Researcher: The target is an MPN domain-containing protein from Chloroflexota, possibly just one domain of it: MKYADLPKSEQPSHKIHEYGGKVLTPAELLALATFGMPSTSEKLGELYKEYGGLSRIPRHRILEIDGLGEKTADAIQAIVELTRREIVARKPDRVSIHCPQDAADLVMYEMSQLEVEQLRVILINTRNEVMRVVNLYQGTANSSNVRISEVFRDAIRENATGIILVHNHPSGNPDPSPEDVQLTRAAAESGKMLDIRVFDHIIVGANGTYRSLKEAGLGF

The starting design is a 67-residue minibinder: SDDDLRDRELTPEQRRVFRREFRRLADYGPEGMEELMREFRRVYAESDGKERLRRLAARIKERALRR

Predicted structure:
Amino acid sequence: MKYADLPKSEQPSHKIHEYGGKVLTPAELLALATFGMPSTSEKLGELYKEYGGLSRIPRHRILEIDGLGEKTADAIQAIVELTRREIVARKPDRVSIHCPQDAADLVMYEMSQLEVEQLRVILINTRNEVMRVVNLYQGTANSSNVRISEVFRDAIRENATGIILVHNHPSGNPDPSPEDVQLTRAAAESGKMLDIRVFDHIIVGANGTYRSLKEAGLGF
Amino acid sequence: SDDDLRDRELTPEQRRVFRREFRRLADYGPEGMEELMREFRRVYAESDGKERLRRLAARIKERALRR
Repeated sequence: MKYADLPKSEQPSHKIHEYGGKVLTPAELLALATFGMPSTSEKLGELYKEYGGLSRIPRHRILEIDGLGEKTADAIQAIVELTRREIVARKPDRVSIHCPQDAADLVMYEMSQLEVEQLRVILINTRNEVMRVVNLYQGTANSSNVRISEVFRDAIRENATGIILVHNHPSGNPDPSPEDVQLTRAAAESGKMLDIRVFDHIIVGANGTYRSLKEAGLGF
Repeated sequence: SDDDLRDRELTPEQRRVFRREFRRLADYGPEGMEELMREFRRVYAESDGKERLRRLAARIKERALRR
């Protein structure tokens, strides 16, 4: 069964043309992006929901879908890479951080999709504008292994007046570990010594979720 | 004792000296900065702490340059 066999009002191409992409399901968007059939696109939509994002779907799971092959898997990987480049290459000329949501929004797309834990530091100037986002570590290290001196190295070199800690949990659960709270407390204490304010620690989970340790009263 | 000193607030001068030396060491890798953070309260609590802190930072920098 092809999408062209459906009533016109149900066809993804008609829906996107008349109403824009917001009215389409992930399966319908994937059908358009990969020129897929309804049956295979629904299975891709199920994987999208299962993993909480297109970039989080393992390649072998796409290849297990009967009727899909390397060409579709390559197309999906290409879409993910193009999206990553557009988001990363965009230079925020005047991105300001006024609340936890602003910090989460800055990093959510990329960090919610990471397969391993990464810790990053957002450097903030006197106008609450983002100067840079620094990657501190990835892989097997966790918050218990982070040296506080490394947290502040780039901030002191670049004369930042504030920082925000951000990291992801690959599990998708944004709730802090005891180690995350300990890191936050140590960073806040050291920030006092350095006159570099620690505004927050944001933990990014799946499906656009995050946790602000400042709002939770953890470590501050 | 060290635990008692850990909780004391730094004077404005102590904080300014610590920040300046920490910034100077930032170009030489994290090991020196970590050592400075660890040793700062102990060294600075002594009567000539400002000068001893500067000497500590200089030794850390010299060690980093030798690799």

How does it sit on the target?

Modeller: It is a helical binder that cannot be placed reliably. All structures here are computed, so every effect on binding is a prediction rather than a measurement. Each change is made on the best design so far, called the template, and compared with it.

Researcher: What does F22K do?

Modeller: It is predicted to be harmful. Lysine replaces an aromatic ring in the binder's helix 2, but neither design has a dependable placement, so contacts cannot explain why.

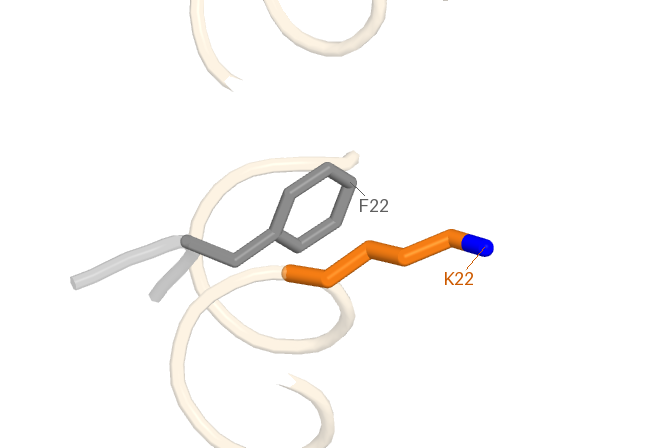
F22K, with the old binder overlaid on the new pose, the old side chain gray and the new orange; target residues, otherwise blue, are too distant to appear. Only one of the repeated predictions is pictured each time, with dashes for its possible hydrogen bonds; the text goes by what most predictions agree on, which may be fewer bonds.

Researcher: And L10Y?

Modeller: Predicted binding is far stronger, and this becomes the template. The binder now has a defined pose, with its loop residue Tyr10 lying against the target's Lys192 and Met193 and hydrogen bonding to Glu189. The ring probably offers those long side chains a broader surface than leucine does.

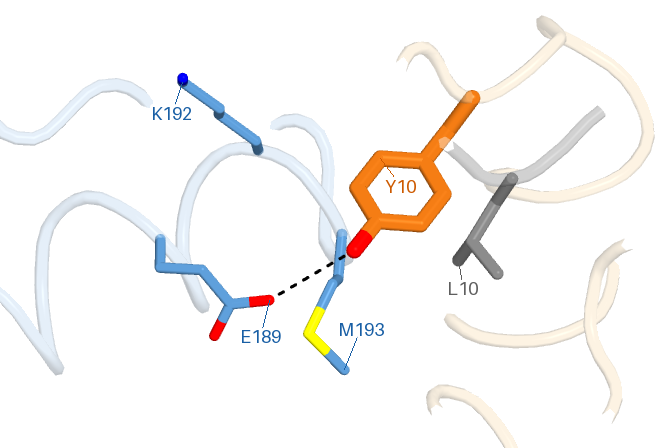
L10Y with target residues Glu189, Lys192 and Met193.

Researcher: What about A26L/G49F?

Modeller: The pair comes out far ahead in the prediction, and both changes are kept. In helix 2, Ala26 touched the target's Arg157 and made a backbone hydrogen bond to Arg153. Leu26 rests against both and reaches Ile156 too. Position 49, in helix 4, has no lasting target contact before or after. Leucine's added nonpolar surface is the likelier cause, though neither change is tested alone.

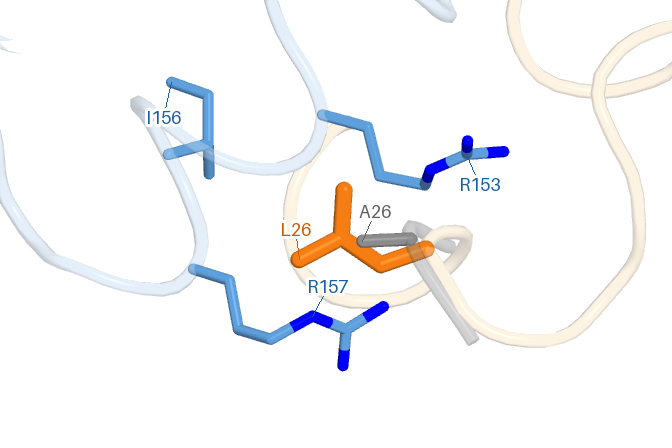
A26L with target residues Arg153, Ile156 and Arg157.

Researcher: How does Y10R/F22Y fare?

Modeller: Computed binding goes down sharply. Arg10 gives up tyrosine's packing against the target's Lys192 and Met193. Tyr22 keeps phenylalanine's contacts with the target's Ser149, Ile156 and Leu194, adding a hydrogen bond to the Ser149 backbone. That points toward position 10, but the new hydroxyl could also carry a cost.

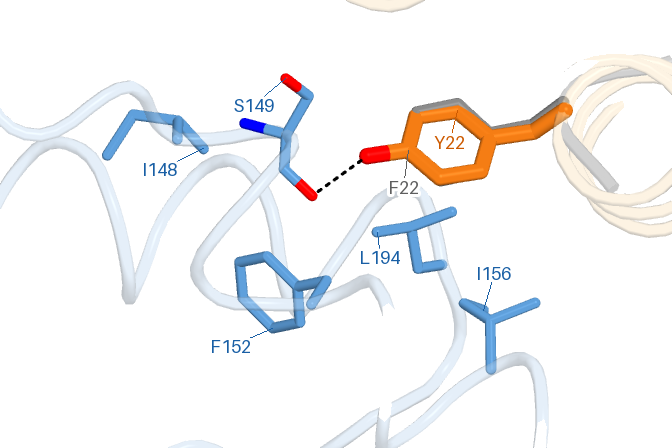
F22Y, with the old binder overlaid on the new pose, near target residues Ser149, Phe152, Ile156 and Leu194.

Researcher: What happens with R15Q?

Modeller: It is predicted to be helpful and joins the template. Arg15, in helix 2, touched the target's Met193 and formed a salt bridge with Asp195. Gln15 stays against Asp195 and hydrogen bonds to the backbone of the target's Lys192. A shorter, neutral side chain bonding to the main chain may be worth more here than a flexible charge pair.

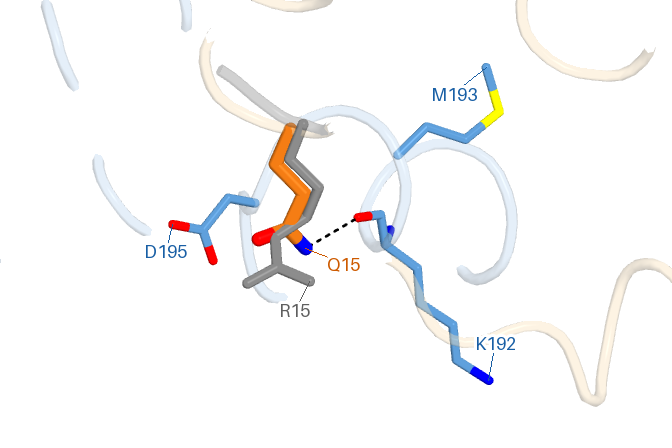
R15Q with target residues Lys192, Met193 and Asp195.

Researcher: And R8Q/P30Y?

Modeller: This design comes out behind in the prediction. Loop position 8 only grazes the target's Lys192 either way. In helix 3, Tyr30 keeps proline's contacts with the target's Arg147 and Glu150, reaches Ser149 and hydrogen bonds to Arg153. Elsewhere, binder Asp7 gains a salt bridge to Lys192, while binder Arg41 loses one to Glu189. That loss, or giving up proline's rigidity, may outweigh the gains.

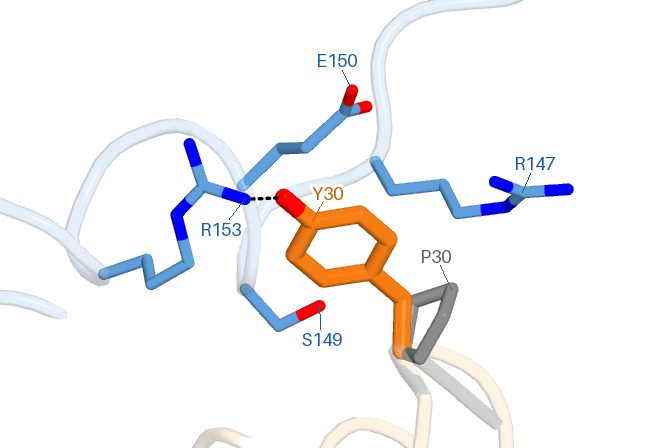
P30Y with target residues Arg147, Ser149, Glu150 and Arg153.

Researcher: What does R41D do?

Modeller: Predicted binding is far weaker, and the binder can no longer be placed reliably. Arg41, in helix 3, paired with the target's Glu189 and lay against Met193. Aspartate is shorter and would presumably repel that glutamate.

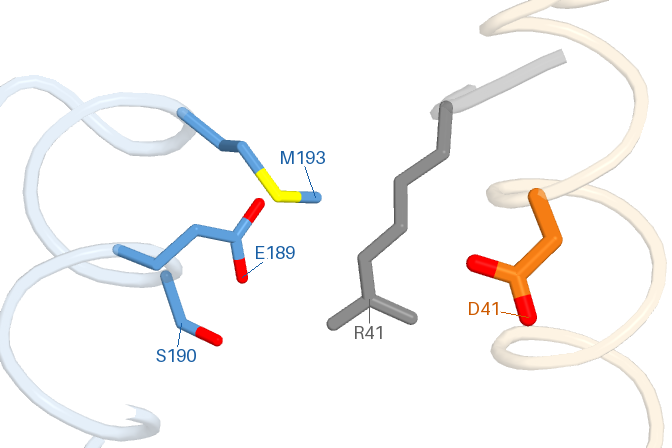
R41D overlaid on the earlier pose, with target residues Glu189, Ser190 and Met193.

Researcher: How about F18I?

Modeller: It is predicted to be harmless, but without a clear gain the template keeps Phe18. Either residue packs from helix 2 against the target's Met193 and Leu194, suggesting that hydrophobic bulk suffices without a ring.

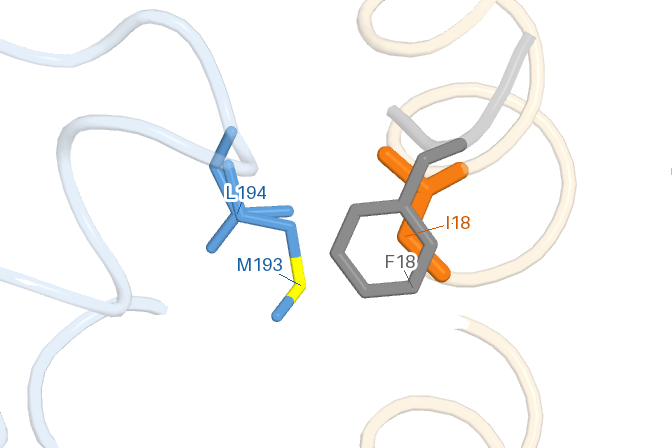
F18I with target residues Met193 and Leu194.

Researcher: And R6Q?

Modeller: Computed binding is essentially unchanged, so Arg6 stays in helix 1. Glutamine removes a positive charge near the target's Arg185, packs against that residue and retains the backbone hydrogen bond to Lys192. It also loses arginine's bond to the backbone of the target's Phe220, so the effects may cancel.

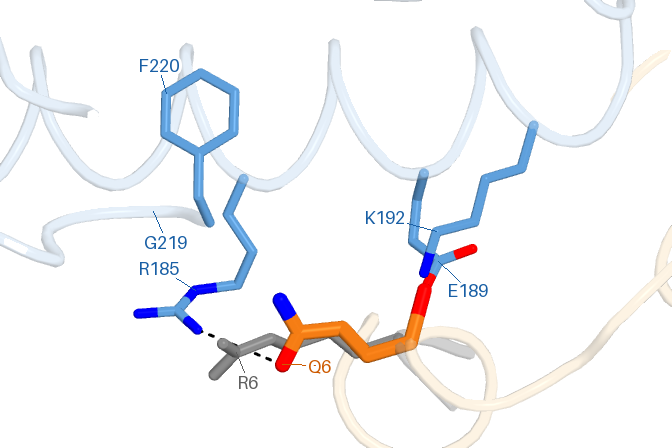
R6Q with target residues Arg185, Lys192 and Phe220.

Researcher: What about E34R?

Modeller: Predicted binding is weaker. From helix 3, Glu34 hydrogen bonds to the target's backbone at Ile148 and Ser149, and to the serine side chain. Arg34 trades all this for contact with the target's Asn145. A carboxylate can accept bonds from backbone amides and arginine's side chain cannot, which probably explains the loss.

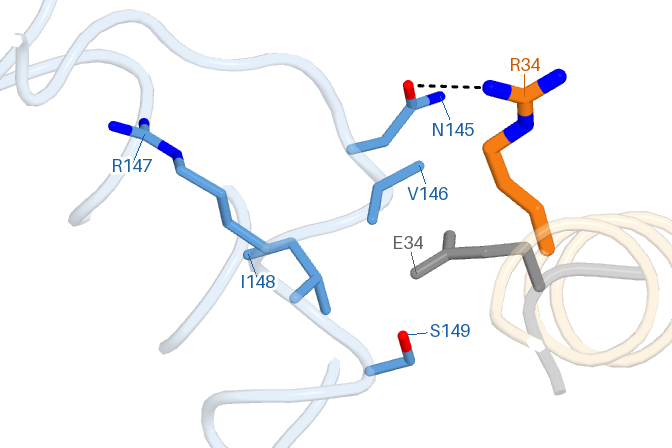
E34R with target residues Asn145, Ile148 and Ser149.

Researcher: How does P30Q/E34Y do?

Modeller: It comes out far behind in the prediction. Gln30 still touches the target's Arg147 and bonds to Ser149, but leaves Glu150. Tyr34 merely brushes the target's Ile148, making none of glutamate's hydrogen bonds, and binder Met37 loses contact with Ser149. The missing bonds are a plausible cause, though either change may contribute.

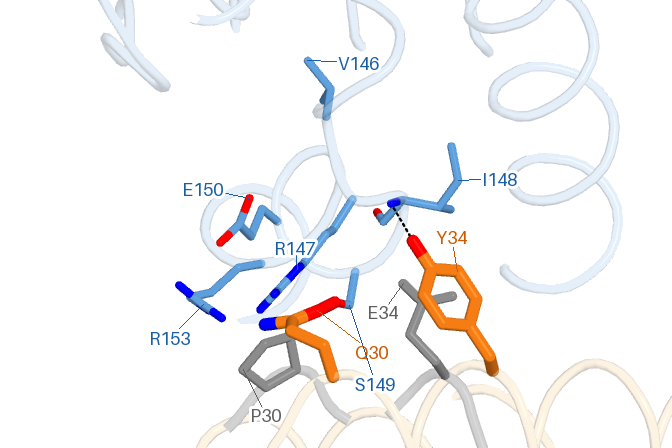
P30Q/E34Y with target residues Arg147, Ile148, Ser149 and Glu150.

Researcher: And L26K?

Modeller: Computed binding goes down. Lys26 retains the template's backbone hydrogen bond to the target's Arg153 and its contact with Arg157, but no longer packs against Arg153 or Ile156. A positive charge probably suits this arginine-flanked spot less well than leucine does.

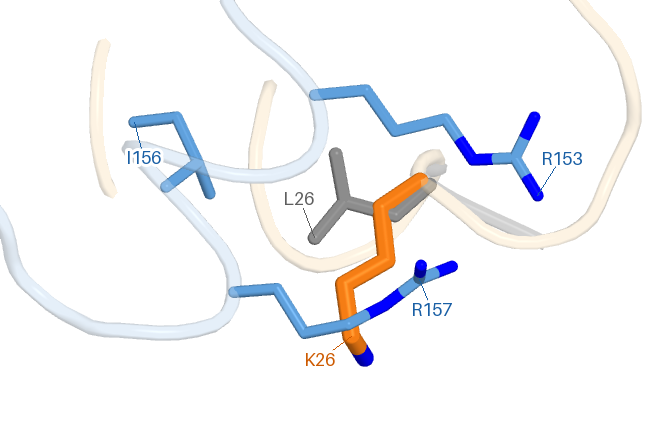
L26K with target residues Arg153, Ile156 and Arg157.

Researcher: What happens with D27E/E34T?

Modeller: Together they are predicted to be harmful. The binder's loop residue Asp27 formed a salt bridge with the target's Arg157, whereas the longer Glu27 finds no stable partner. Thr34 still bonds to the target's Ser149 side chain but misses the backbone. Reach may matter at both positions, and their effects cannot be separated.

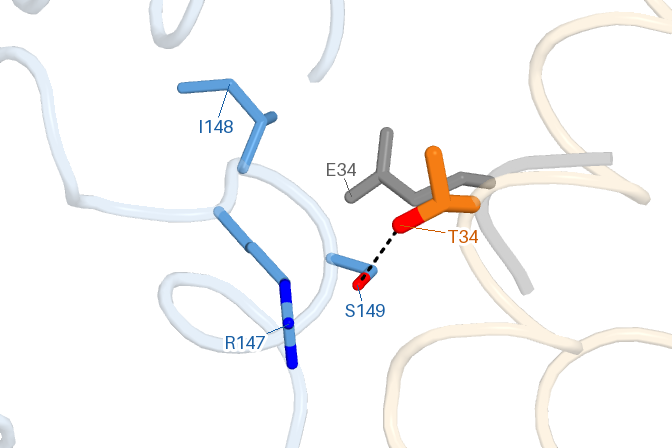
E34T with target residues Arg147, Ile148 and Ser149.

Researcher: How about Q15W?

Modeller: Predicted binding is much weaker, and the pose becomes uncertain. Gln15 bonded to the target's Lys192 backbone and sat against Asp195. Tryptophan may be too bulky for that spot, though there are no reliable new contacts to confirm this.

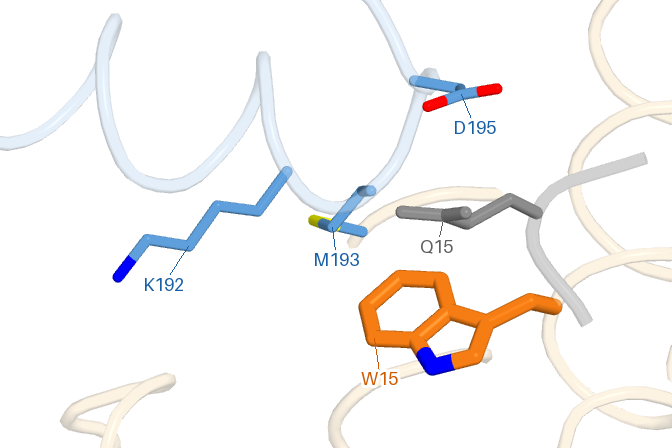
Q15W with target residues Lys192, Met193 and Asp195.

Researcher: What does F22H do?

Modeller: It is predicted to be very harmful. His22 still meets the target's Ile156 and Leu194 but loses Ser149. The binder shifts, its Arg19 leaving Ile156 and its Pro30 leaving Glu150. A smaller, more polar ring seems a poor match for this largely hydrophobic patch.

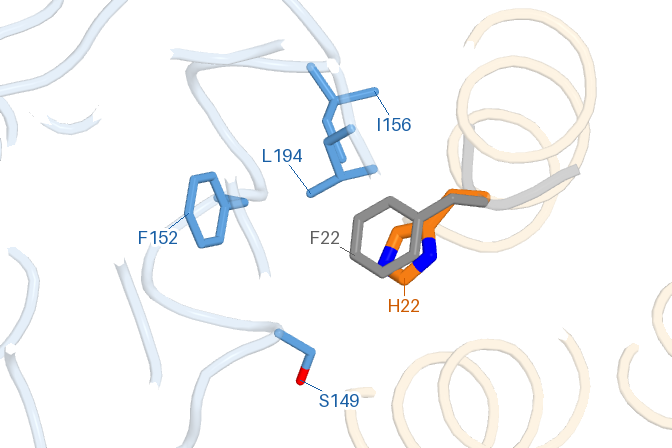
F22H with target residues Ser149, Phe152, Ile156 and Leu194.

Researcher: And E34K?

Modeller: That design comes out behind in the prediction. Lys34 only skims the target's Ser149, and glutamate's hydrogen bonds disappear, again suggesting that this site favors an acceptor of suitable shape and reach.

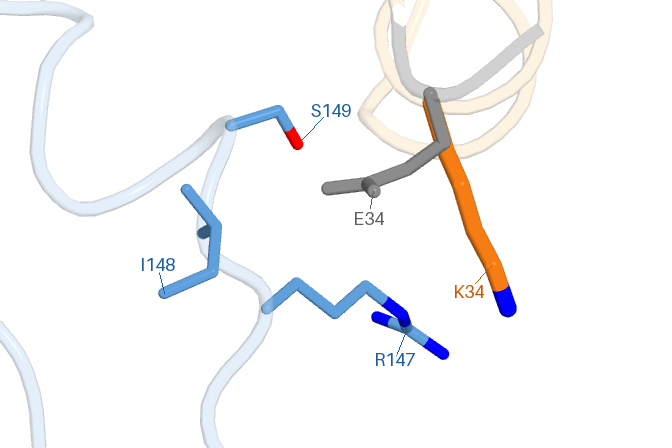
E34K with target residues Arg147, Ile148 and Ser149.

Researcher: What about L5F?

Modeller: Predicted binding stays about level, and the template keeps Leu5. That helix 1 leucine touches the target's Glu189, while phenylalanine makes no persistent contact, so the interaction probably contributes little.

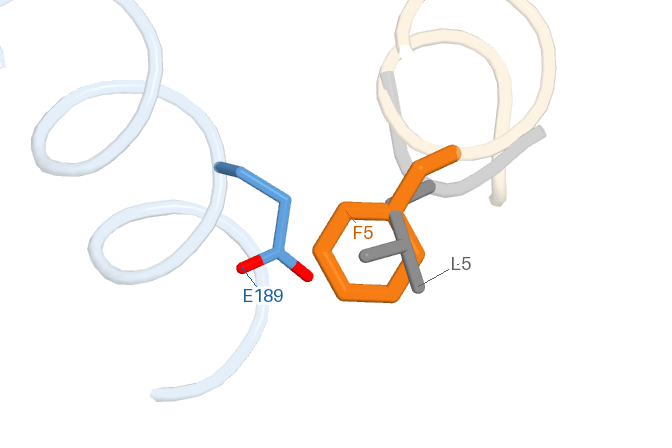
L5F with target residue Glu189.

Researcher: Which design is best overall?

Modeller: The one carrying L10Y/R15Q/A26L/G49F. It comes out far ahead of the start in the prediction, with a confidently modelled interface. Its sequence is: SDDDLRDREYTPEQQRVFRREFRRLLDYGPEGMEELMREFRRVYAESDFKERLRRLAARIKERALRR

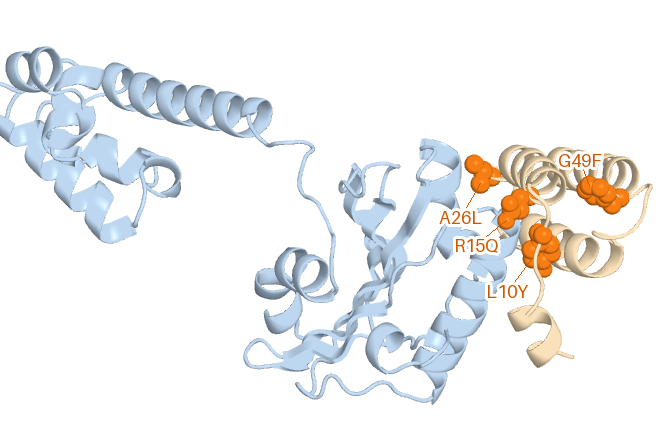
The whole final complex, with the target pale blue, the binder pale orange and side chains that differ from the start as orange spheres.

Researcher: What does this target want from a binder?

Modeller: The predictions favor hydrophobic cover for the target's Ile156, Met193 and Leu194. On the binder, that means an aromatic ring at position 10, phenylalanine at 22, leucine at 26, and either phenylalanine or isoleucine at 18. The binder's Met37 and Phe40 also pack here, though neither is varied.

Around that core, they favor well-matched polar groups: binder Gln15 and Glu34 bonding to the target's backbone, Arg41 pairing with the target's Glu189, and possibly Asp27 pairing with its Arg157. Binder positions 5 and 6 appear more tolerant.

They argue against lysine or histidine at 22, lysine at 26, tryptophan at 15, and reversing the charge at 34 or 41. Keeping Tyr10 and Pro30 also looks prudent, although both are replaced only alongside other changes.